User: The target is human G2/M phase-specific E3 ubiquitin-protein ligase (G2E3): IWNSALDAFRNRNFNPSYAIEVAYVIENDNFGSEHPGSKQEFLSLLMQHLENSSLFEGSLSKNLSLNSQALKENLYYEAGKMLAISLVHGGPSPGFFSKTLFNCLVYGPENTQPILDDVSDFDVAQIIIRINTATTVADLKSIINECYNYLELIGCLRLITTLSDKYMLVKDILGYHVIQRVHTPFESFKQGLKTLGVLEKIQAYPEAFCSILCHKPESLSAKILSELFTVHTLPDVKALGFWNSYLQAVEDGKSTTTMEDILIFATGCSSIPPAGFKPTPSIECLHVDFPVGNKCNNCLAIPITNTYKEFQENMDFTIRNTLRLEKE

The starting nanobody, numbered sequentially along its chain: EVQLVESGGGLVKPGGSLRLSCAASGFTFKDYAAAWFRQAPGKEREFVSAITRSGFTIRADSVKGRFTISRDNAKNSLYLQMNSLRAEDTAVYYCAASPDLPFIWLTPSEYDYWGQGTLVTVSS

Computed backbone of the complex, before any changes:
């Protein structure tokens, strides 16, 4: 079932039937997993598909979207459930929630103030920007008149007496688009997150879960990856020197490969799980021309080459082509 | 270590143009909102322009139509194209960044990180 599920999920489309079936197997695994690396790869793919699904909107961090078909098919509930199951079973940090979505889950929508970056609609963002940058009451009233039908439709028309009234208007528009518009999806998603008591844990330990669920401005560095992989006794000093130089070159933007690409190549995950990797990631030096990633064991075999240029070329070629084929 | 380093300032005649750059290091720039502020001698630091993580741009009325903010996430760089420069544009220009654009984006204290500034002098 794992191999068939993985093959189905390598498509770019979220498939709720397969996701529901595999989540059920994971939830009811009374004998433990026979294939821990396959389980980790599945959960990583599931989180990637969820992040990129039509249930979420935004660029770097995600809020819920309003998708009428997905709501009819109960997909917001199933997404919450799948996320809860992934967290309990040692899946990767989702790391795509906006702070706004997280705060709604923990503190309630009524206690959460959306920000401009929570708005994915360009035209709405421009209206907010125009209102907030107005410098006179006359200009503000003029903008409101231009947007009268829109503001009436969303229930945000208000009397303007001073310039500072613009800030409450902006708060109302943000609240509508980010919170009120998606109320039903949010409640459904929240109910799914109650699976295995996960929502209650998120609410009890908000700092820990914010670091797991929310998009962070910075995720992976050369230092973090260098320290992540355990080096076996008696390593090849030259190859390890090239490895560390390669990590620095990737961090400096001197390669098309990213830190995330390297982690995916070695482990199948785009981020470090909160509980860490099992088994512990390792690096070994082999007399081979090209690197090898063993995702089942989280092992990265690096080549022993005569020059750094050759090392970087072989790493970049293999990692980029391996990840490209896996997306196809 | 987070660093923001401005460059591109200098002496320019009224009506001229300059392009300021801000190089970011020690963090993933694409995950941050960024802004330009300026401080003329004897005055408080004032908002010039901002760009959100999503690419929405904001500018002060005083520079509308003359200054254009942009970013190049591949180069971890923020830019300010300044055209039709006037004597009142003379100031030290500062780059600022924060993970989210502050709700009160005109206020300097709302930004987490700052550069050291680059001087722009508009004079005959």
């Amino acid at each position: 079932i794992w191999n068939s599920a993985l093959d189905a999920f390598r498509n770019r489309n979220f498939n709720p039937s397969y996701a529901i079936e595999v989540a059920y197997v994971i939830e009811n695994d009374n004998f433990g997993s026979e294939h821990p690396g396959s389980k980790q790869e599945f959960l990583s793919l599931l989180m990637q598909h969820l992040e990129n699904s039509s249930l979420f909107e935004g660029s770097l961090s995600k809020n819920l979207s309003l998708n009428s078909q997905a709501l009819k098919e109960n997909l917001y509930y199933e997404a919450g459930k799948m996320l809860a199951i992934s967290l309990v079973h040692g899946g990767p940090s989702p790391g795509f929630f906006s702070k706004t979505l997280f705060n709604c889950l923990v503190y309630g929508p009524e206690n959460t103030q959306p920000i401009l970056d929570d708005v994915s609609d360009f035209d709405v963002a421009q209206i907010i920007i125009r209102i907030n940058t107005a410098t006179t009451v006359a200009d503000l009233k003029s903008i409101i008149n231009e947007c009268y039908n829109y503001l009436e439709l969303i229930g945000c028309l208000r009397l303007i007496t001073t310039l500072s009234d613009k800030y409450m208007l902006v708060k109302d528009i943000l609240g509508y688009h980010v919170i009120q518009r998606v109320h039903t999806p949010f409640e459904s998603f929240k109910q799914g997150l109650k699976t295995l008591g996960v929502l209650e844990k998120i609410q009890a330990y908000p700092e820990a879960f914010c670091s797991i669920l929310c998009h962070k401005p910075e995720s992976l560095s050369a230092k973090i990856l260098s320290e992540l992989f355990t080096v076996h006794t008696l390593p090849d000093v030259k190859a390890l020197g090239f490895w560390n130089s390669y990590l620095q070159a990737v961090e400096d933007g001197k390669s098309t490969t990213t830190m995330e690409d390297i982690l995916i190549f070695a482990t199948g995950c785009s981020s470090i799980p909160p509980a860490g990797f099992k088994p512990t990631p390792s690096i070994e030096c082999l007399h081979v021309d090209f690197p090898v990633g063993n995702k089942c064991n989280n092992c990265l075999a690096i080549p022993i080459t005569n020059t750094y240029k050759e090392f970087q070329e072989n790493m970049d070629f293999t990692i980029r082509n391996t990840l490209r084929l896996e997306k196809e | 270590e987070v660093q923001l380093v401005e460059s591109g300032g200098g002496l320019v005649k009224p009506g001229g143009s300059l392009r300021l750059s801000c190089a970011a290091s020690g963090f993933t720039f694409k995950d941050y909102a960024a802004a330009w502020f300026r401080q003329a001698p004897g005055k408080e630091r004032e908002f010039v322009s901002a760009i959100t993580r999503s690419g929405f741009t904001i500018r002060a009325d005083s520079v509308k139509g003359r200054f254009t903010i942009s970013r190049d996430n591949a180069k971890n760089s923020l830019y300010l194209q300044m055209n039709s420069l006037r004597a009142e544009d003379t100031a030290v220009y500062y780059c600022a960044a924060s993970p989210d654009l502050p709700f009160i984006w005109l206020t300097p204290s709302e930004y987490d990180y700052w550069g050291q500034g680059t001087l722009v002098t508009v004079s005959s």

Advisor: All structures and binding effects here come from computation, not measurement.

User: What is the binding consequence of R59W, in the nanobody's CDR2?

Advisor: Reduced binding is predicted. R59 has no steady target contact, and tryptophan only grazes the target's T133. Elsewhere, binder T28 and R53 gain hydrogen bonds, while R53, P99 and F103 lose packing against target L60, P217 and V170, respectively. Those losses may outweigh the gains. The starting design remains the baseline.

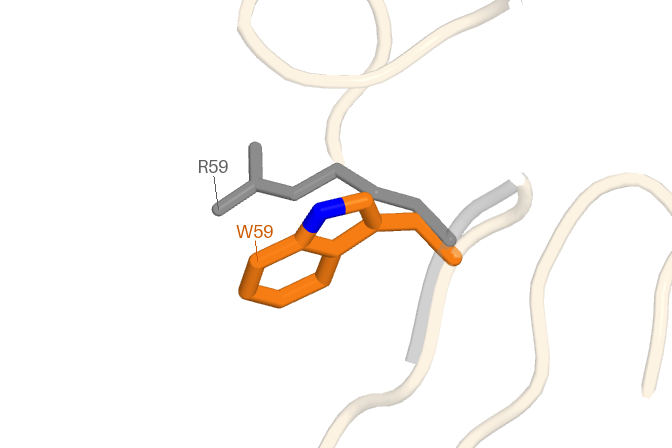
R59W, with the old side chain gray and the new one orange; target residues, blue in close-ups, are too distant to appear. The close-ups each come from a single predicted structure, whose polar contacts are dashed; the text goes by what most predictions agree on, which may be fewer bonds.

User: Does R59N make a better or a worse binder?

Advisor: Neither; predicted binding stays comparable. Asparagine also just brushes target T133. Other contacts rearrange, with binder F103 trading target K171 for L174, to no apparent benefit. The baseline stays.

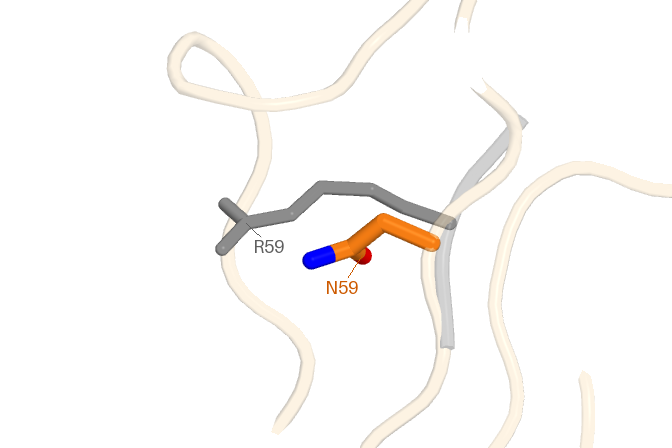
R59N, with no target residue near enough to draw.

User: Up, down or flat: binding after R59Y?

Advisor: Up, by a large predicted margin. Yet tyrosine hardly reaches target T133 either, and binder P99 loses its packing against target P217. The contacts do not explain why this ring fares so differently from tryptophan's. R59Y enters the baseline.

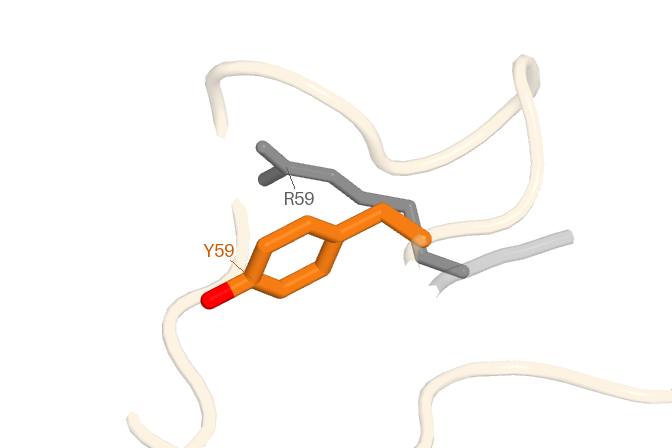
R59Y, with no target residue within drawing range.

User: Is the mutant combining F56E in CDR2 and W105N in CDR3 likely to gain or lose affinity?

Advisor: It is predicted to lose a great deal. In the baseline, F56 rests against the target's helical residues L116, F122 and A125, while W105 lies against L116, I129 and N132 and hydrogen-bonds to T133. The mutant cannot be placed reliably. Small polar groups probably cover this largely nonpolar surface poorly, though neither mutation can be blamed alone. Both are dropped.

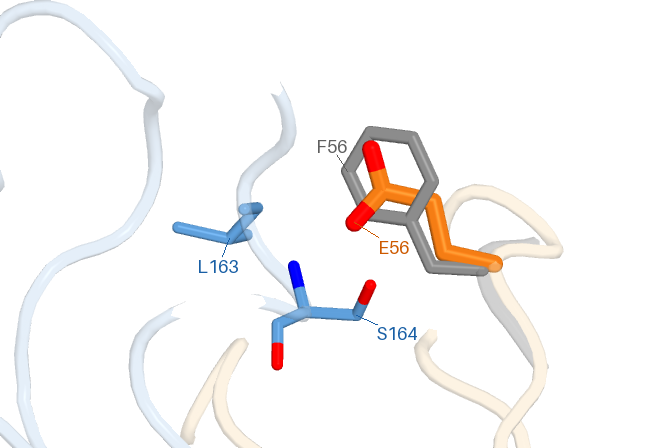
F56E near target L163 and S164, with the old binder laid onto the new pose.

User: What do S54Y in CDR2 and I104F in CDR3 together do to binding?

Advisor: They greatly reduce predicted binding. S54 hydrogen-bonds to target D117 through both backbone and side chain, whereas I104 only skims target Y167. No dependable bound arrangement emerges for the mutant. A bulky ring might crowd D117, but the two mutations' effects cannot be separated. Neither is kept.

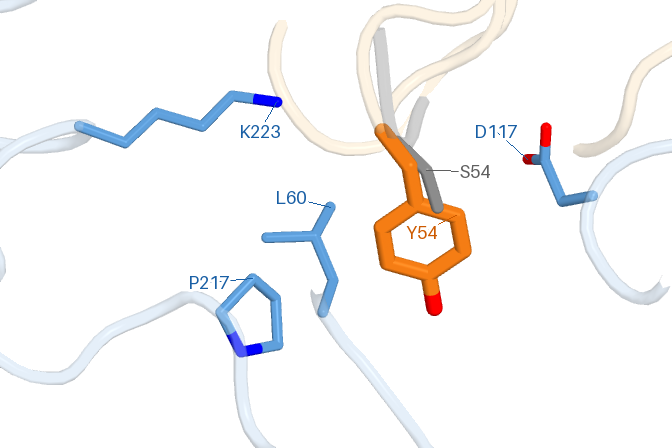
S54Y with target L60, D117, P217 and K223, the old binder overlaid on the new pose.

User: Is the binder better or worse with K30S in CDR1 plus I104D?

Advisor: Better, according to the prediction. Binder position 30 grazes target L60 with either side chain. D104, however, packs against target Y167, which isoleucine scarcely reached, and a carboxylate can accept a hydrogen bond from tyrosine's hydroxyl. Binder T28 also gains packing with target P217, although R53 loses its salt bridge to target D117. The credit belongs to the pair, and both join the baseline.

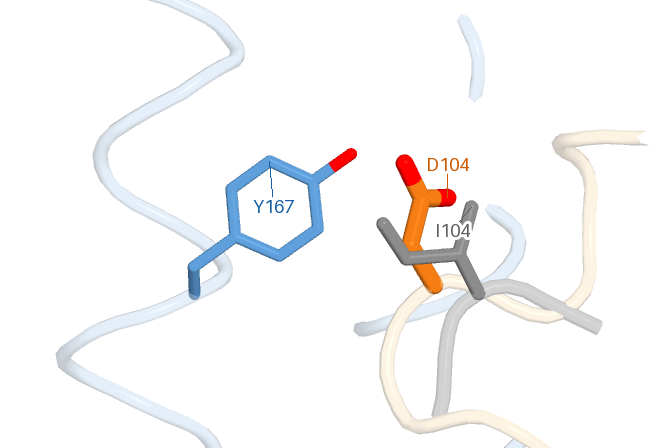
I104D beside target Y167.

User: Up, down or flat after S30K with W105Y?

Advisor: Sharply down in the prediction. S30 has little contact to lose, while W105 spans target L116, I129, N132 and T133. The mutant's placement is uncertain, so its contacts are unknown. Tyrosine may not reproduce the indole's fit and hydrogen bond, but the restored lysine could also contribute. The baseline holds.

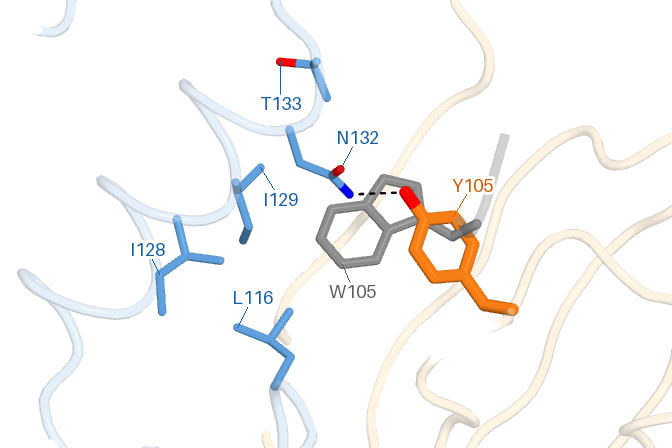
W105Y among target L116, I128, I129, N132 and T133.

User: Would S30K with L106E in CDR3 gain or lose affinity?

Advisor: A large loss is expected. L106 sits against target T133 in the baseline, and the mutant has no trustworthy pose. Placing a charge at that packing contact could be costly. Still, this mutant shares S30K with the previous one, so the cause remains open. Neither mutation is retained.

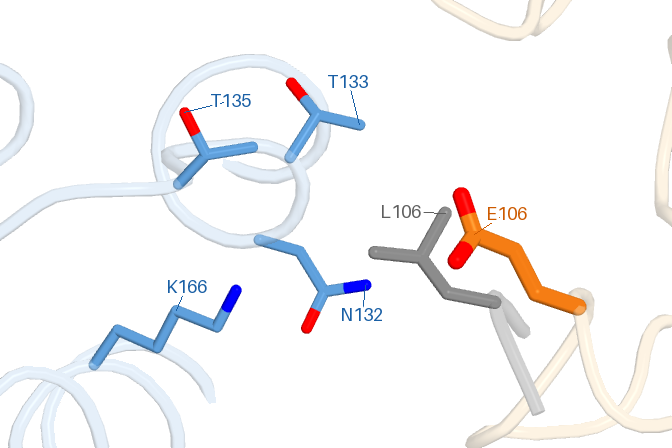
L106E with target N132, T133, T135 and K166.

User: How does S54A affect binding?

Advisor: Predicted binding is essentially unaltered. Alanine gives up the side-chain hydrogen bond to target D117, but keeps the backbone one and packs against that residue. Binder T28 adds contacts with target P217 and E218. The hydroxyl appears dispensable, but with no clear gain, S54 stays.

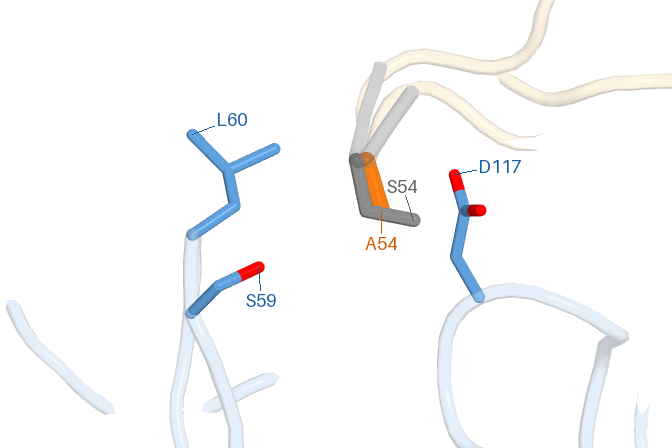
S54A with target S59, L60 and D117.

User: Does F56S give a better or a worse binder?

Advisor: A far worse one, as modelled. Serine removes the ring that lay against target L116, F122 and A125, and no convincing pose remains. This mutation comes alone, which supports the inference that the patch needs a large hydrophobic partner. The baseline is unchanged.

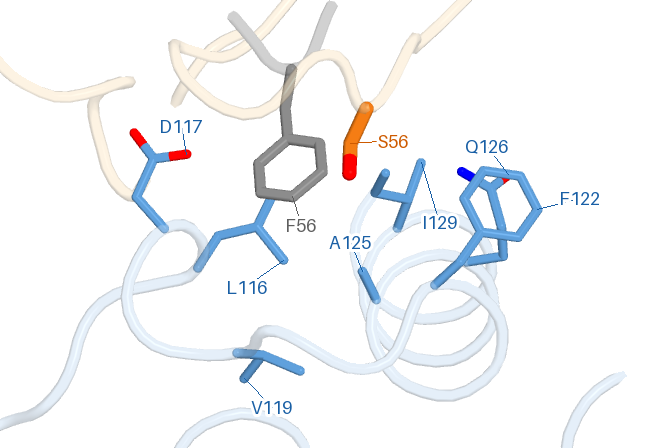
F56S with target residues including L116, F122, A125 and I129.

User: And F56W: up, down or flat?

Advisor: Slightly up, by prediction. Tryptophan preserves phenylalanine's contacts with target L116, F122 and A125 and extends to the loop residues S120 and D121. It also hydrogen-bonds to the backbone of target V119, something phenylalanine's ring cannot do. The wider reach and the indole NH plausibly explain the small gain, and F56W is carried forward.

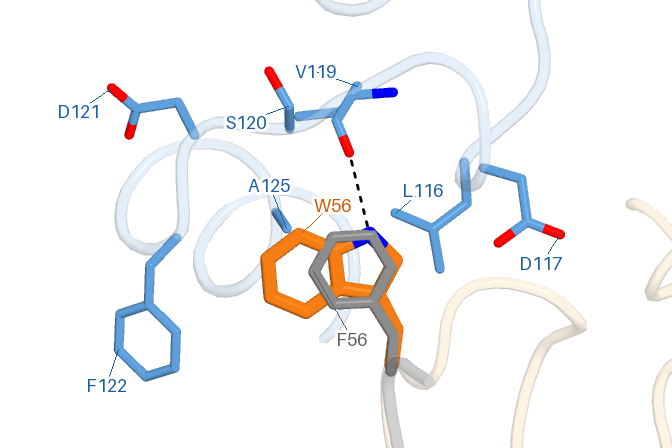
F56W with target L116, D117, V119, S120, D121, F122 and A125.

User: Is D31V in CDR1 with W105T likely to gain or lose affinity?

Advisor: Likely neither; computed affinity roughly holds. V31 keeps aspartate's packing against target P217 but loses the hydrogen bond to H215. T105 replaces tryptophan's broad contacts with a hydrogen bond to target N132. The pose shifts, and binder E1, G26 and T28 form hydrogen bonds with target T280, F277 and I272, respectively. Binder D61 also escapes the like charge of target D139. These changes may offset the losses, so W105 is replaceable in at least this setting. Neither mutation is adopted.

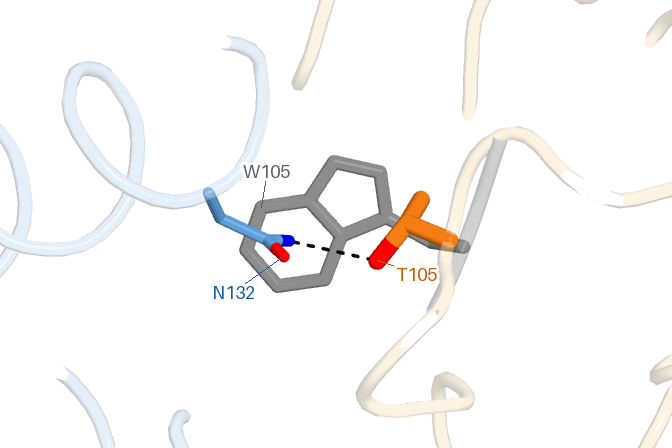
W105T beside target N132, with the old binder superimposed on the new pose.

User: What is the consequence of R53H in CDR2?

Advisor: Binding is predicted to be about the same. The baseline's R53 hydrogen-bonds to target D117 through its backbone, whereas histidine leans on target P217 instead. Binder T52 loses packing with D117, and binder D31 meets the similarly charged target E218. The exchange seems to balance out, and R53 stays.

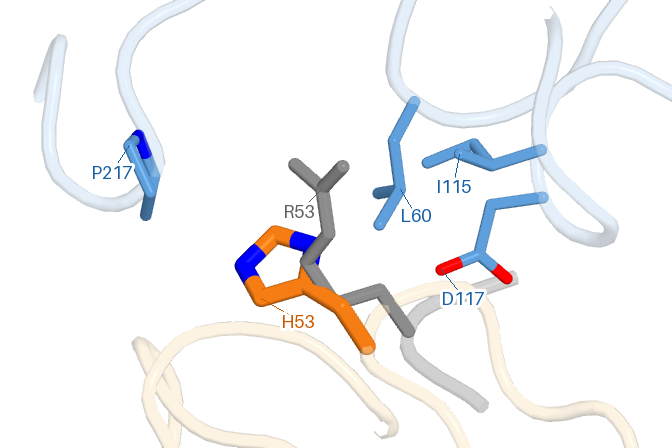
R53H with target L60, I115, D117 and P217.

User: Does T28K in CDR1 make the binder better or worse?

Advisor: Worse, in the prediction. Threonine's packing against target P217 gives way to lysine's contact with S219 and a salt bridge to E260. Although some other contacts form, binder D104 loses its hydrogen bond and packing with target Y167, and binder L106 leaves target T133. The salt bridge may come at the expense of CDR3's fit. T28 stays.

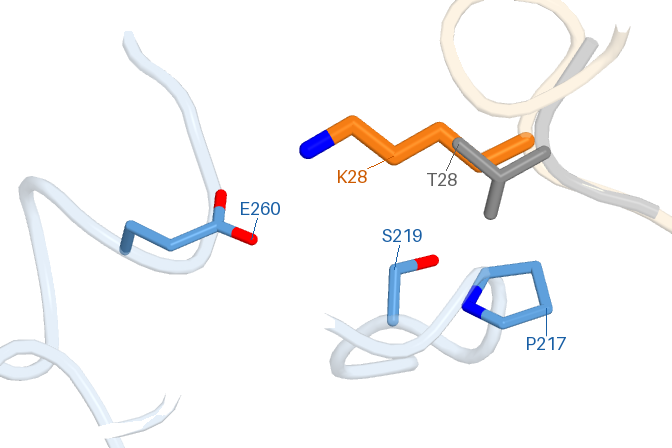
T28K with target P217, S219 and E260, the old binder laid onto the new pose.

User: Which design ranks highest overall?

Advisor: The one carrying K30S, F56W, R59Y and I104D, which has a confidently modelled interface and is predicted to bind far better than the start: EVQLVESGGGLVKPGGSLRLSCAASGFTFSDYAAAWFRQAPGKEREFVSAITRSGWTIYADSVKGRFTISRDNAKNSLYLQMNSLRAEDTAVYYCAASPDLPFDWLTPSEYDYWGQGTLVTVSS

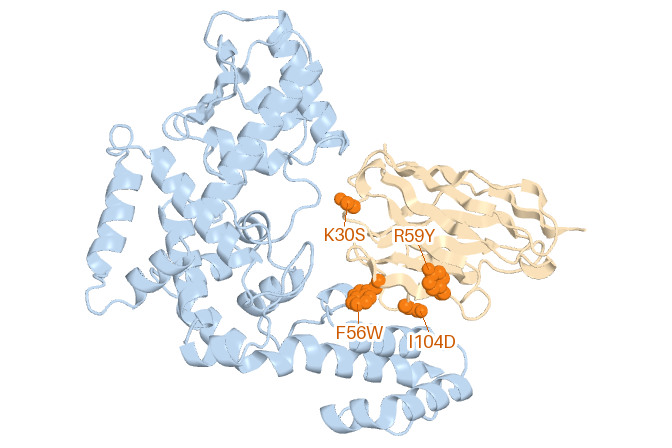
The final complex, with the target pale blue, the binder pale orange and side chains that differ from the start as orange spheres.

User: What does this target want from a binder?

Advisor: The predictions favor an interface carried by CDR2 and CDR3. Binder position 56 needs a large aromatic against target L116, F122 and A125, with tryptophan slightly ahead. Binder residues 52 to 54 engage target D117, with a small serine or alanine suiting 54. Tyrosine is strongly preferred at 59, for reasons the contacts leave unclear.

In CDR3, the favored arrangement has F103 against target Y167, V170 and K171, D104 hydrogen-bonded to target Y167, and the hydrophobic W105 and L106 around target I129 to T133. D104 is supported only together with S30. In CDR1, T28 and D31 cover target P217.

The predictions argue against serine at binder position 56, tryptophan at 59 and lysine at 28. They also disfavor paired aromatics at 54 and 104, F56E with W105N, and S30K with either W105Y or L106E.